Mutating a nanobody against a pyocin knob domain

A surface that mixes charged, polar and greasy side chains poses an awkward problem: a binder has to cover the hydrocarbon while replacing the hydrogen bonds that polar groups made with water. The site here, on a pyocin knob domain-containing protein from Collinsella stercoris, was such a surface, formed mostly by loops. The structures and effects on binding below are a prediction model's presumably reasonable guesses, and none was measured.

Target sequence: MKANEQKISLNDLTKTGLYTAFSPDNAPSEVKGSWVTVINIVLAGNVNFRSQILWSNNAAYGAYLRNCSSGSWSEWMRL

Starting nanobody: QVQLVESGGGSVQAGGSLRLSCAASGRTFSTSLMAWFRQAPGKERENVAVISPSGYRTYYAESVKGRFTISRDNAKNTVYLQMNSLKPEDTAVYYCAATDDGIYIETDPSDFPYWGQGTQVTVSS

Backbone model:
Amino acid sequence: MKANEQKISLNDLTKTGLYTAFSPDNAPSEVKGSWVTVINIVLAGNVNFRSQILWSNNAAYGAYLRNCSSGSWSEWMRL
Amino acid sequence: QVQLVESGGGSVQAGGSLRLSCAASGRTFSTSLMAWFRQAPGKERENVAVISPSGYRTYYAESVKGRFTISRDNAKNTVYLQMNSLKPEDTAVYYCAATDDGIYIETDPSDFPYWGQGTQVTVSS
Repeated sequence: MKANEQKISLNDLTKTGLYTAFSPDNAPSEVKGSWVTVINIVLAGNVNFRSQILWSNNAAYGAYLRNCSSGSWSEWMRL
Repeated sequence: QVQLVESGGGSVQAGGSLRLSCAASGRTFSTSLMAWFRQAPGKERENVAVISPSGYRTYYAESVKGRFTISRDNAKNTVYLQMNSLKPEDTAVYYCAATDDGIYIETDPSDFPYWGQGTQVTVSS
């Protein structure tokens, strides 16, 4: 199984950083089938508290925000 | 830095069930990809199942699909393997393994730097 050919889940981004992915799981349904850029932020080194900002390479879509609080992800909010 | 301790192994007749547990100590269980491997005498260690840090993604070897279930409880720093409909060919030492990077599923033993000592599972006909 080649790592770079796998579909990823945005719930598994456990380190602060910038990521790109094709049609990842747990993304807003509107961006399915597109490349997305994700900023993942882990607050105070605790993966139970994360923020994600996501946008698609398709100009028709805006940016989205969601937060993980105490291990639970909010819905995506269009910005 | 990570210690992994398996438990729950034993002897069971074919068709039976066992539940293995792997308790992790040290840091950062919830960021780790966790896996079960097994090794029968005279054979190479092989992947059985893998679970991503969130538990959202799982992988099973074809030989165990539908019979085994991997799960994790990040609050208890524990990964489980529920083994149902056991067969004599499932007889092996079962190992818990971990790696720090969990974005992708990995199945090769060389991708896992942390290993438990193993627990014996014996399935008699």

Numbering is sequential along each chain, not by an antibody scheme. Mutations were always in the nanobody, and the residues they touched were the target's. Each design was built on and compared with the baseline, the best design so far.

At the start, Thr31 in CDR1 lay against target Thr14 and Val47. In CDR2, Ser52 and Ser54 hydrogen-bonded to target Asp12, while CDR3 covered a patch around target Ile8 and made a backbone hydrogen bond from Ile105 to target Gln6.

The first design was Y56E+R57K+Y104V. Tyr56 had rested on target Ser9, Asp25 and Asn26, Arg57 had touched Ser9 and bonded to the Lys7 backbone, and Tyr104 had covered Ala3, Asn4, Gln6 and Ile8. The combination was predicted to bind more weakly. Glu56 hydrogen-bonded to Ser9, Asn11 and Asn26, and Lys57 formed a salt bridge with Asp25, but Val104 only grazed Gln6 and Ile8, and Thr31 left Val47. Lost packing may have outweighed the polar gains in this setting.

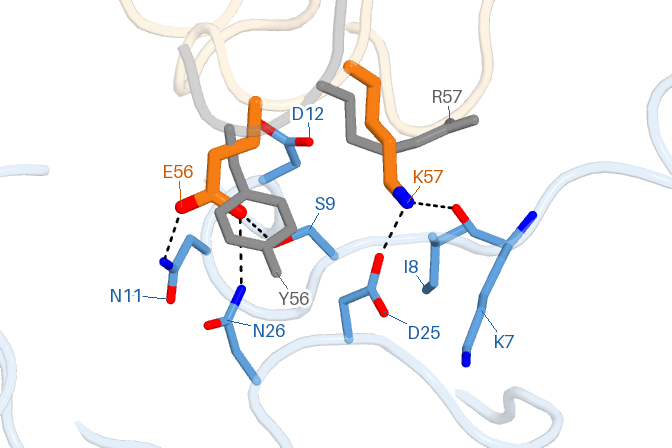
R57K and Y56E near target Lys7, Ser9, Asn11, Asp25 and Asn26, with old side chains gray, new ones orange and target residues blue. Throughout, dashed lines are the polar contacts of just the one model drawn; the text follows the consensus of the predictions, so the two can differ.

I103F put a ring in place of the CDR3 isoleucine that touched target Ile8, Leu13 and Tyr19. It came out behind in the prediction. Phe103 kept Leu13 and Tyr19 but lost Ile8, suggesting a poorer fit to the patch in this background.

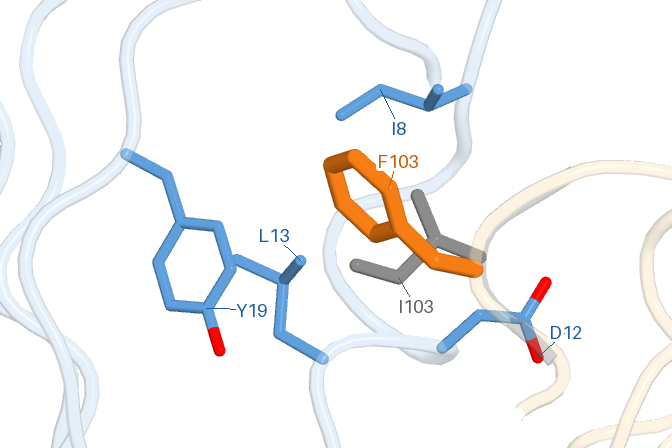
I103F with target Ile8, Asp12, Leu13 and Tyr19.

D100T+Y104V changed Asp100, which had no steady partner, and the tyrosine covering target Ala3, Asn4, Gln6 and Ile8. The pair was inferior by the score. The model could not place the nanobody reliably, so no contacts could explain why.

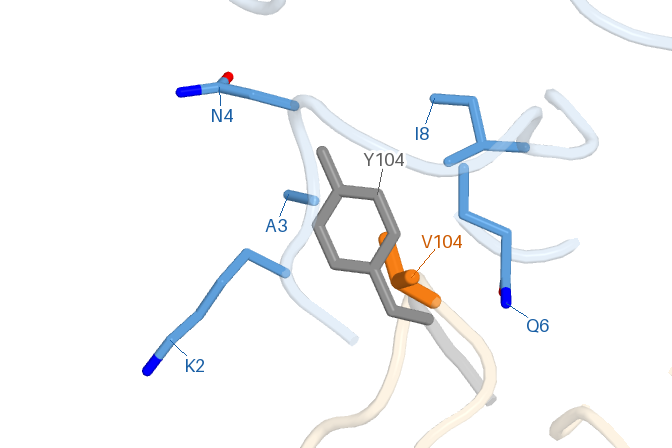
Y104V with target Ala3, Asn4, Gln6 and Ile8.

S52Y+Y56W enlarged both the serine bonded to target Asp12 and the tyrosine on Ser9, Asp25 and Asn26. Predicted binding was far weaker, with no dependable pose. A ring at 52 may have been too large for a serine's place, though the tryptophan could also have contributed.

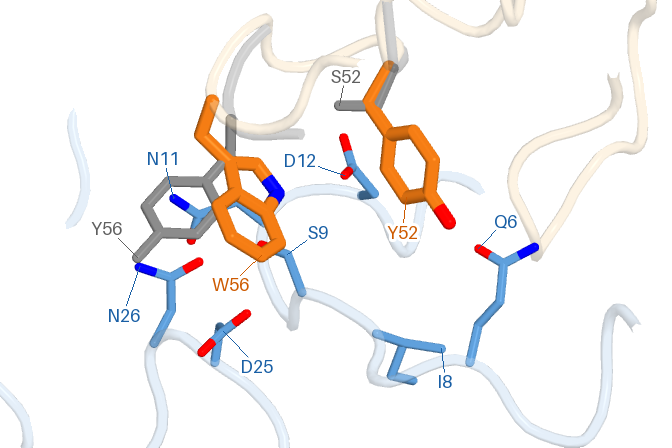
Y56W and S52Y laid onto the earlier design's pose, near target Ser9, Asp12, Asp25 and Asn26.

P53Y replaced the CDR2 proline resting on target Asp12. It was predicted to be harmless, with no clear gain, so the baseline stayed. Tyr53 reached Thr14 and Val47 while Thr31 lost both, which looked like one residue taking over another's job.

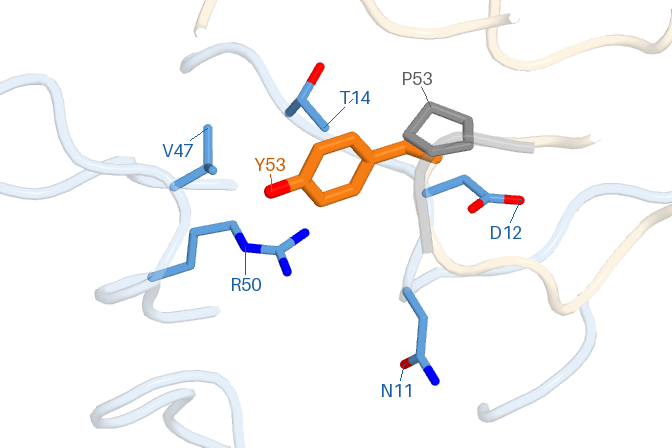
P53Y with target Asp12, Thr14 and Val47.

Y104P removed the ring spanning target Ala3, Asn4, Gln6 and Ile8. The prediction marked it as harmful. Pro104 touched only Ala3, and neighbouring Ile103 lost Ile8 and Leu13. Proline restricts the backbone and may have pulled the loop out of shape.

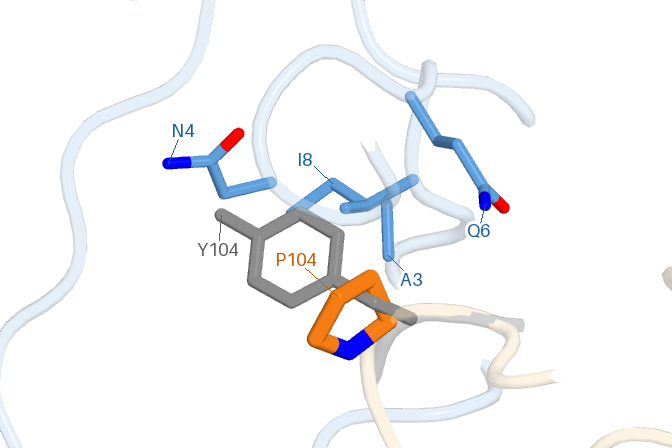
Y104P with target Ala3, Asn4, Gln6 and Ile8.

Next came S30N+S52R+G102L. Ser30 had only brushed target Thr14 and Val47, Ser52 had bonded to Asp12, and Gly102 had skimmed that same aspartate. The design fell far behind in the prediction and had no trustworthy pose. Arginine complements aspartate in charge, but bulk at 52 or 102 may have crowded the approach.

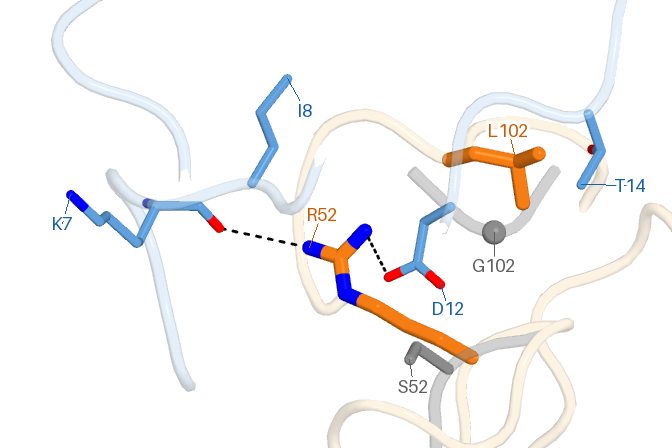
S52R and G102L with target Lys7, Ile8, Asp12 and Thr14.

P53Y+R57K+I103Y altered the proline on target Asp12, the arginine on Lys7 and Ser9, and the isoleucine on Ile8, Leu13 and Tyr19. This design was predicted to bind more tightly and became the baseline, carrying all three mutations forward. Tyr53 again took over Thr14 and Val47, and its backbone bonded to Asp12. Lys57 kept the Lys7 backbone bond and paired with Asp25, while Tyr103 added Asp12 to the old patch. Nanobody Ser32 also bonded to Thr14, and Asp101 met Lys15. Broader coverage and the salt bridge plausibly helped, but no mutation could be credited alone.

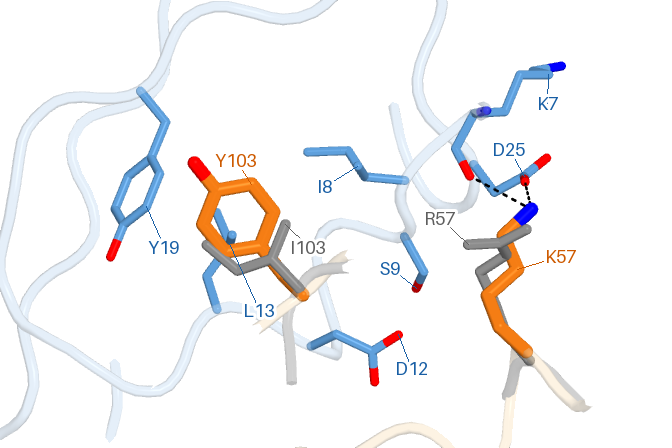
R57K and I103Y with target Lys7, Ile8, Asp12, Leu13, Tyr19 and Asp25.

Y56E then exchanged the ring lying on target Ser9, Asp25 and Asn26 for a carboxylate. It was superior by the score and joined the baseline. Glu56 hydrogen-bonded to Ser9, Asn11 and Asn26, although Ser32 lost its bond to Thr14. Hydroxyl and amide groups can donate hydrogen bonds, so an acceptor probably suited them better than a ring. The same mutation had been in the first design, whose result had therefore been a poor guide to its parts.

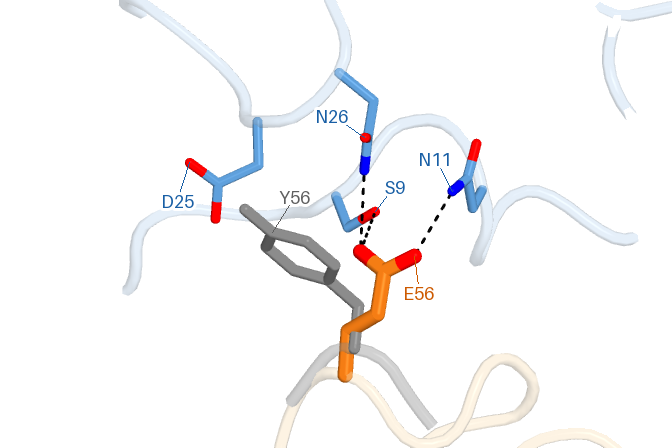
Y56E with target Ser9, Asn11, Asp25 and Asn26.

Y53R+S54L+Y103N replaced the tyrosine on target Thr14 and Val47, the serine touching Asn11 and bonded to Asp12, and the tyrosine over Ile8, Asp12, Leu13 and Tyr19. It was predicted to be very harmful, and its placement was uncertain. Losing both rings and the serine hydroxyl probably removed too much support.

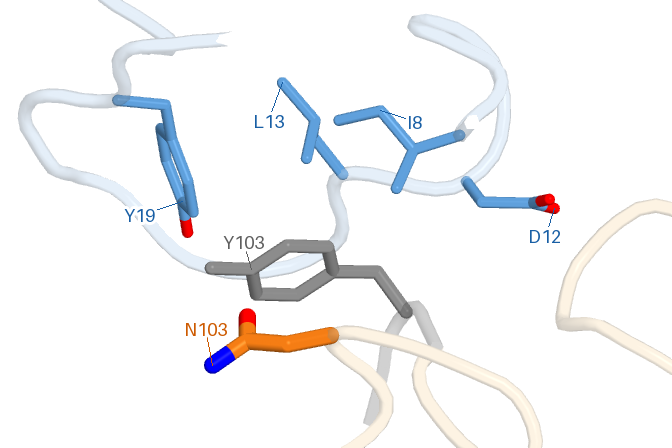
Y103N laid onto the earlier design's pose, near target Ile8, Asp12, Leu13 and Tyr19.

Y103D+Y104F changed adjacent tyrosines, one on target Ile8, Asp12, Leu13 and Tyr19, the other on Ala3, Gln6 and Ile8. The pair came out behind in the prediction. Phe104 still packed, on Asn4, Gln6 and Ile8, whereas Asp103 hardly reached its patch. A short acid facing hydrocarbon and another aspartate was the likelier cause.

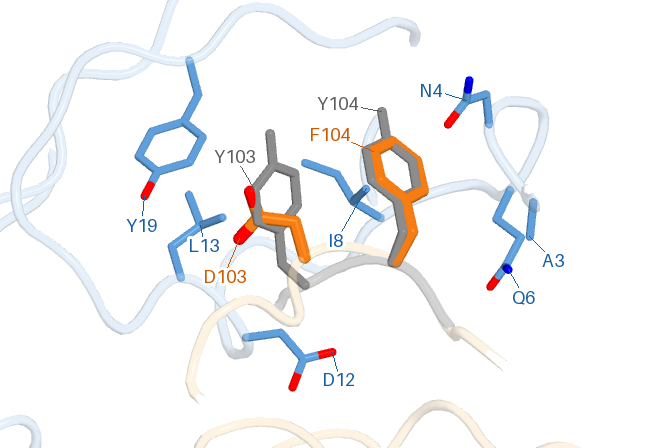
Y104F and Y103D with target Asn4, Gln6, Ile8, Asp12, Leu13 and Tyr19.

S52E+Y53W acted on the serine bonded to target Asp12 and the tyrosine on Thr14 and Val47. It was far inferior by the score, and the model settled on no reliable arrangement. Glu52 would have brought extra length and like charge to Asp12, though the tryptophan's effect could not be separated.

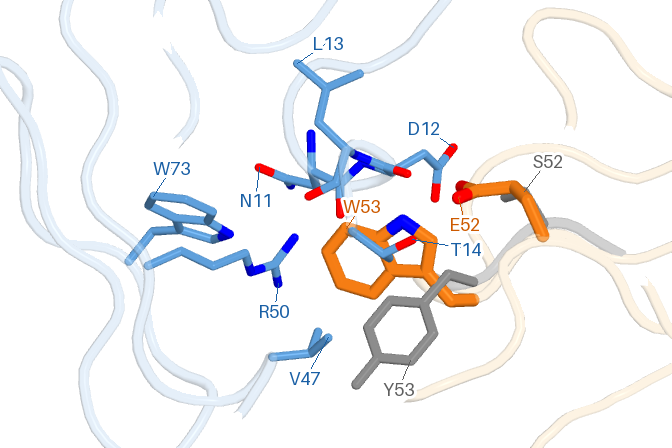
Y53W and S52E laid onto the earlier design's pose, near target Asp12, Thr14 and Val47.

S54D+K57S+Y103G changed the other serine bonded to target Asp12, the lysine paired with Asp25, and the ring over Ile8, Leu13 and Tyr19. The result was predicted to bind much more weakly, without a credible pose. Charge repulsion, a missing salt bridge and an uncovered greasy patch could each have contributed.

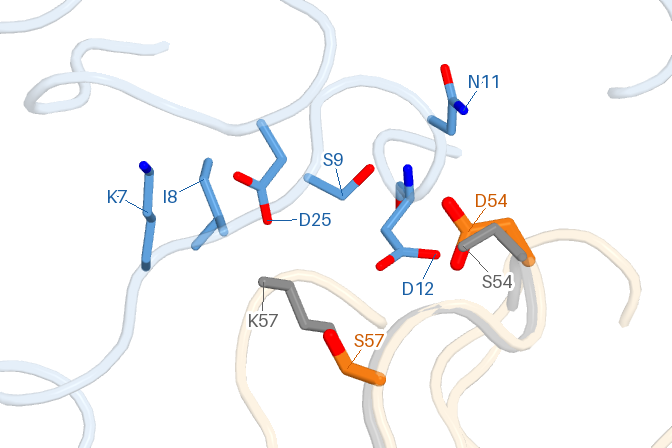
K57S and S54D laid onto the earlier design's pose, near target Lys7, Asn11, Asp12 and Asp25.

Y53F+Y104V trimmed the tyrosine on target Thr14 and Val47 and the one on Ala3, Gln6 and Ile8. It came out ahead in the prediction, and both mutations entered the baseline. Phe53 kept the tyrosine's contacts, so the hydroxyl seemed dispensable, and Val104 touched Ala3 and Gln6. Nanobody Ser32 regained Thr14, and the Asp100 backbone bonded to Lys15, perhaps because the loops settled differently. Every mutation from the first design was now present. Tyr103, which covered Ile8, may have made the smaller residue at 104 affordable.

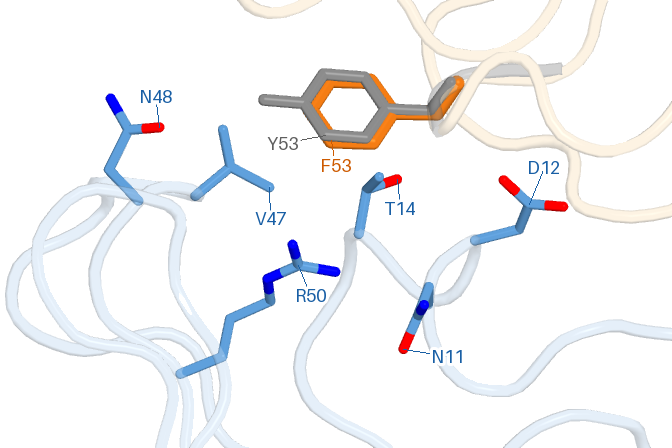
Y53F with target Asp12, Thr14 and Val47.

E56Y+Y103F replaced the glutamate bonded to target Ser9, Asn11 and Asn26 and took the hydroxyl off the ring over Ile8, Asp12, Leu13 and Tyr19. Predicted binding weakened sharply. Tyr56 returned to packing on Ser9, Asp25 and Asn26, while Phe103 kept the same partners. The lost hydrogen bonds at 56 fitted the earlier single mutation, but the hydroxyl at 103 may also have mattered in a way the contacts did not show.

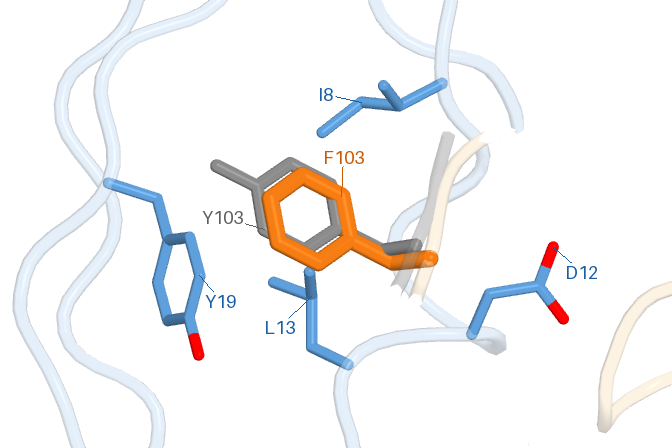
Y103F with target Ile8, Asp12, Leu13 and Tyr19.

Y59L+D101S+Y103D changed Tyr59 on target Met1, Asp101 on Lys15, and Tyr103 on Ile8, Asp12, Leu13 and Tyr19. It came out far behind in the prediction. Neither Leu59 nor Ser101 held a steady contact, and Asp103 again only skimmed its patch, so the losses probably added up.

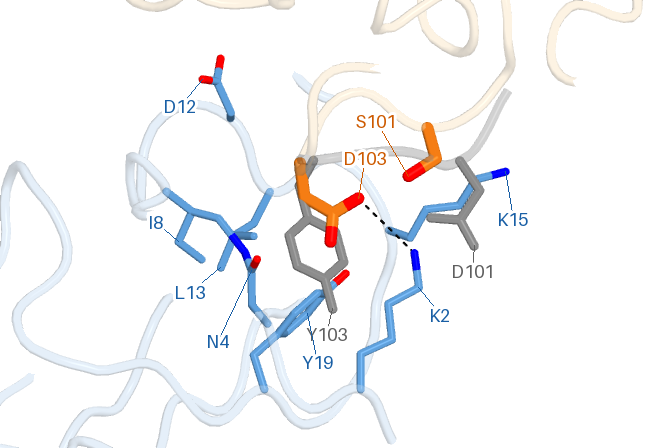
Y103D and D101S with target Ile8, Asp12, Leu13, Lys15 and Tyr19.

The best design overall carried P53F+Y56E+R57K+I103Y+Y104V. It was predicted to bind far more tightly than the starting nanobody, with a confidently modelled interface.

Final nanobody: QVQLVESGGGSVQAGGSLRLSCAASGRTFSTSLMAWFRQAPGKERENVAVISFSGEKTYYAESVKGRFTISRDNAKNTVYLQMNSLKPEDTAVYYCAATDDGYVIETDPSDFPYWGQGTQVTVSS

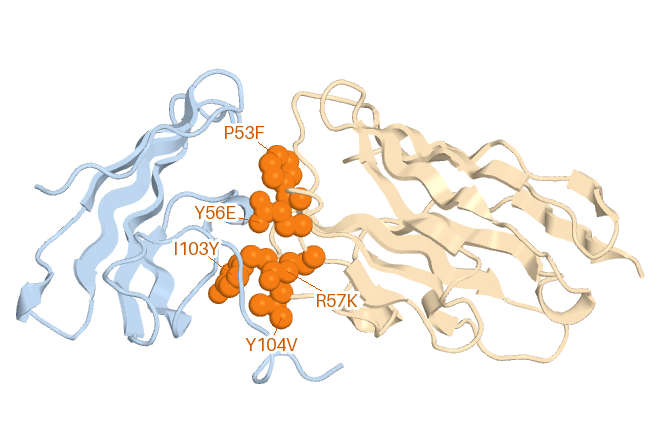
The whole final complex, with the target pale blue, the nanobody pale orange and side chains that differ from the start as orange spheres.

The predictions favored small hydrogen-bonding side chains facing target Asp12, supplied by nanobody Ser52 and Ser54. They favored glutamate at 56 for target Ser9, Asn11 and Asn26, the only gain isolated by a single mutation, and lysine at 57 to bridge the Lys7 backbone and Asp25. For packing, they favored tyrosine at 103 over target Ile8, Leu13 and Tyr19, and phenylalanine at 53 on Thr14 and Val47, though a ring at 53 brought no gain alone. In that setting, valine sufficed at 104 against target Ala3 and Gln6. Nanobody Ser32, Tyr59, Asp100, Asp101 and Ile105 supplied supporting contacts.

The predictions argued against proline at 104 and phenylalanine at 103. They also disfavored bulky or acidic replacements at 52 and 54, and small or acidic ones at 103, although those warnings came from combined mutations and were less certain for any one position.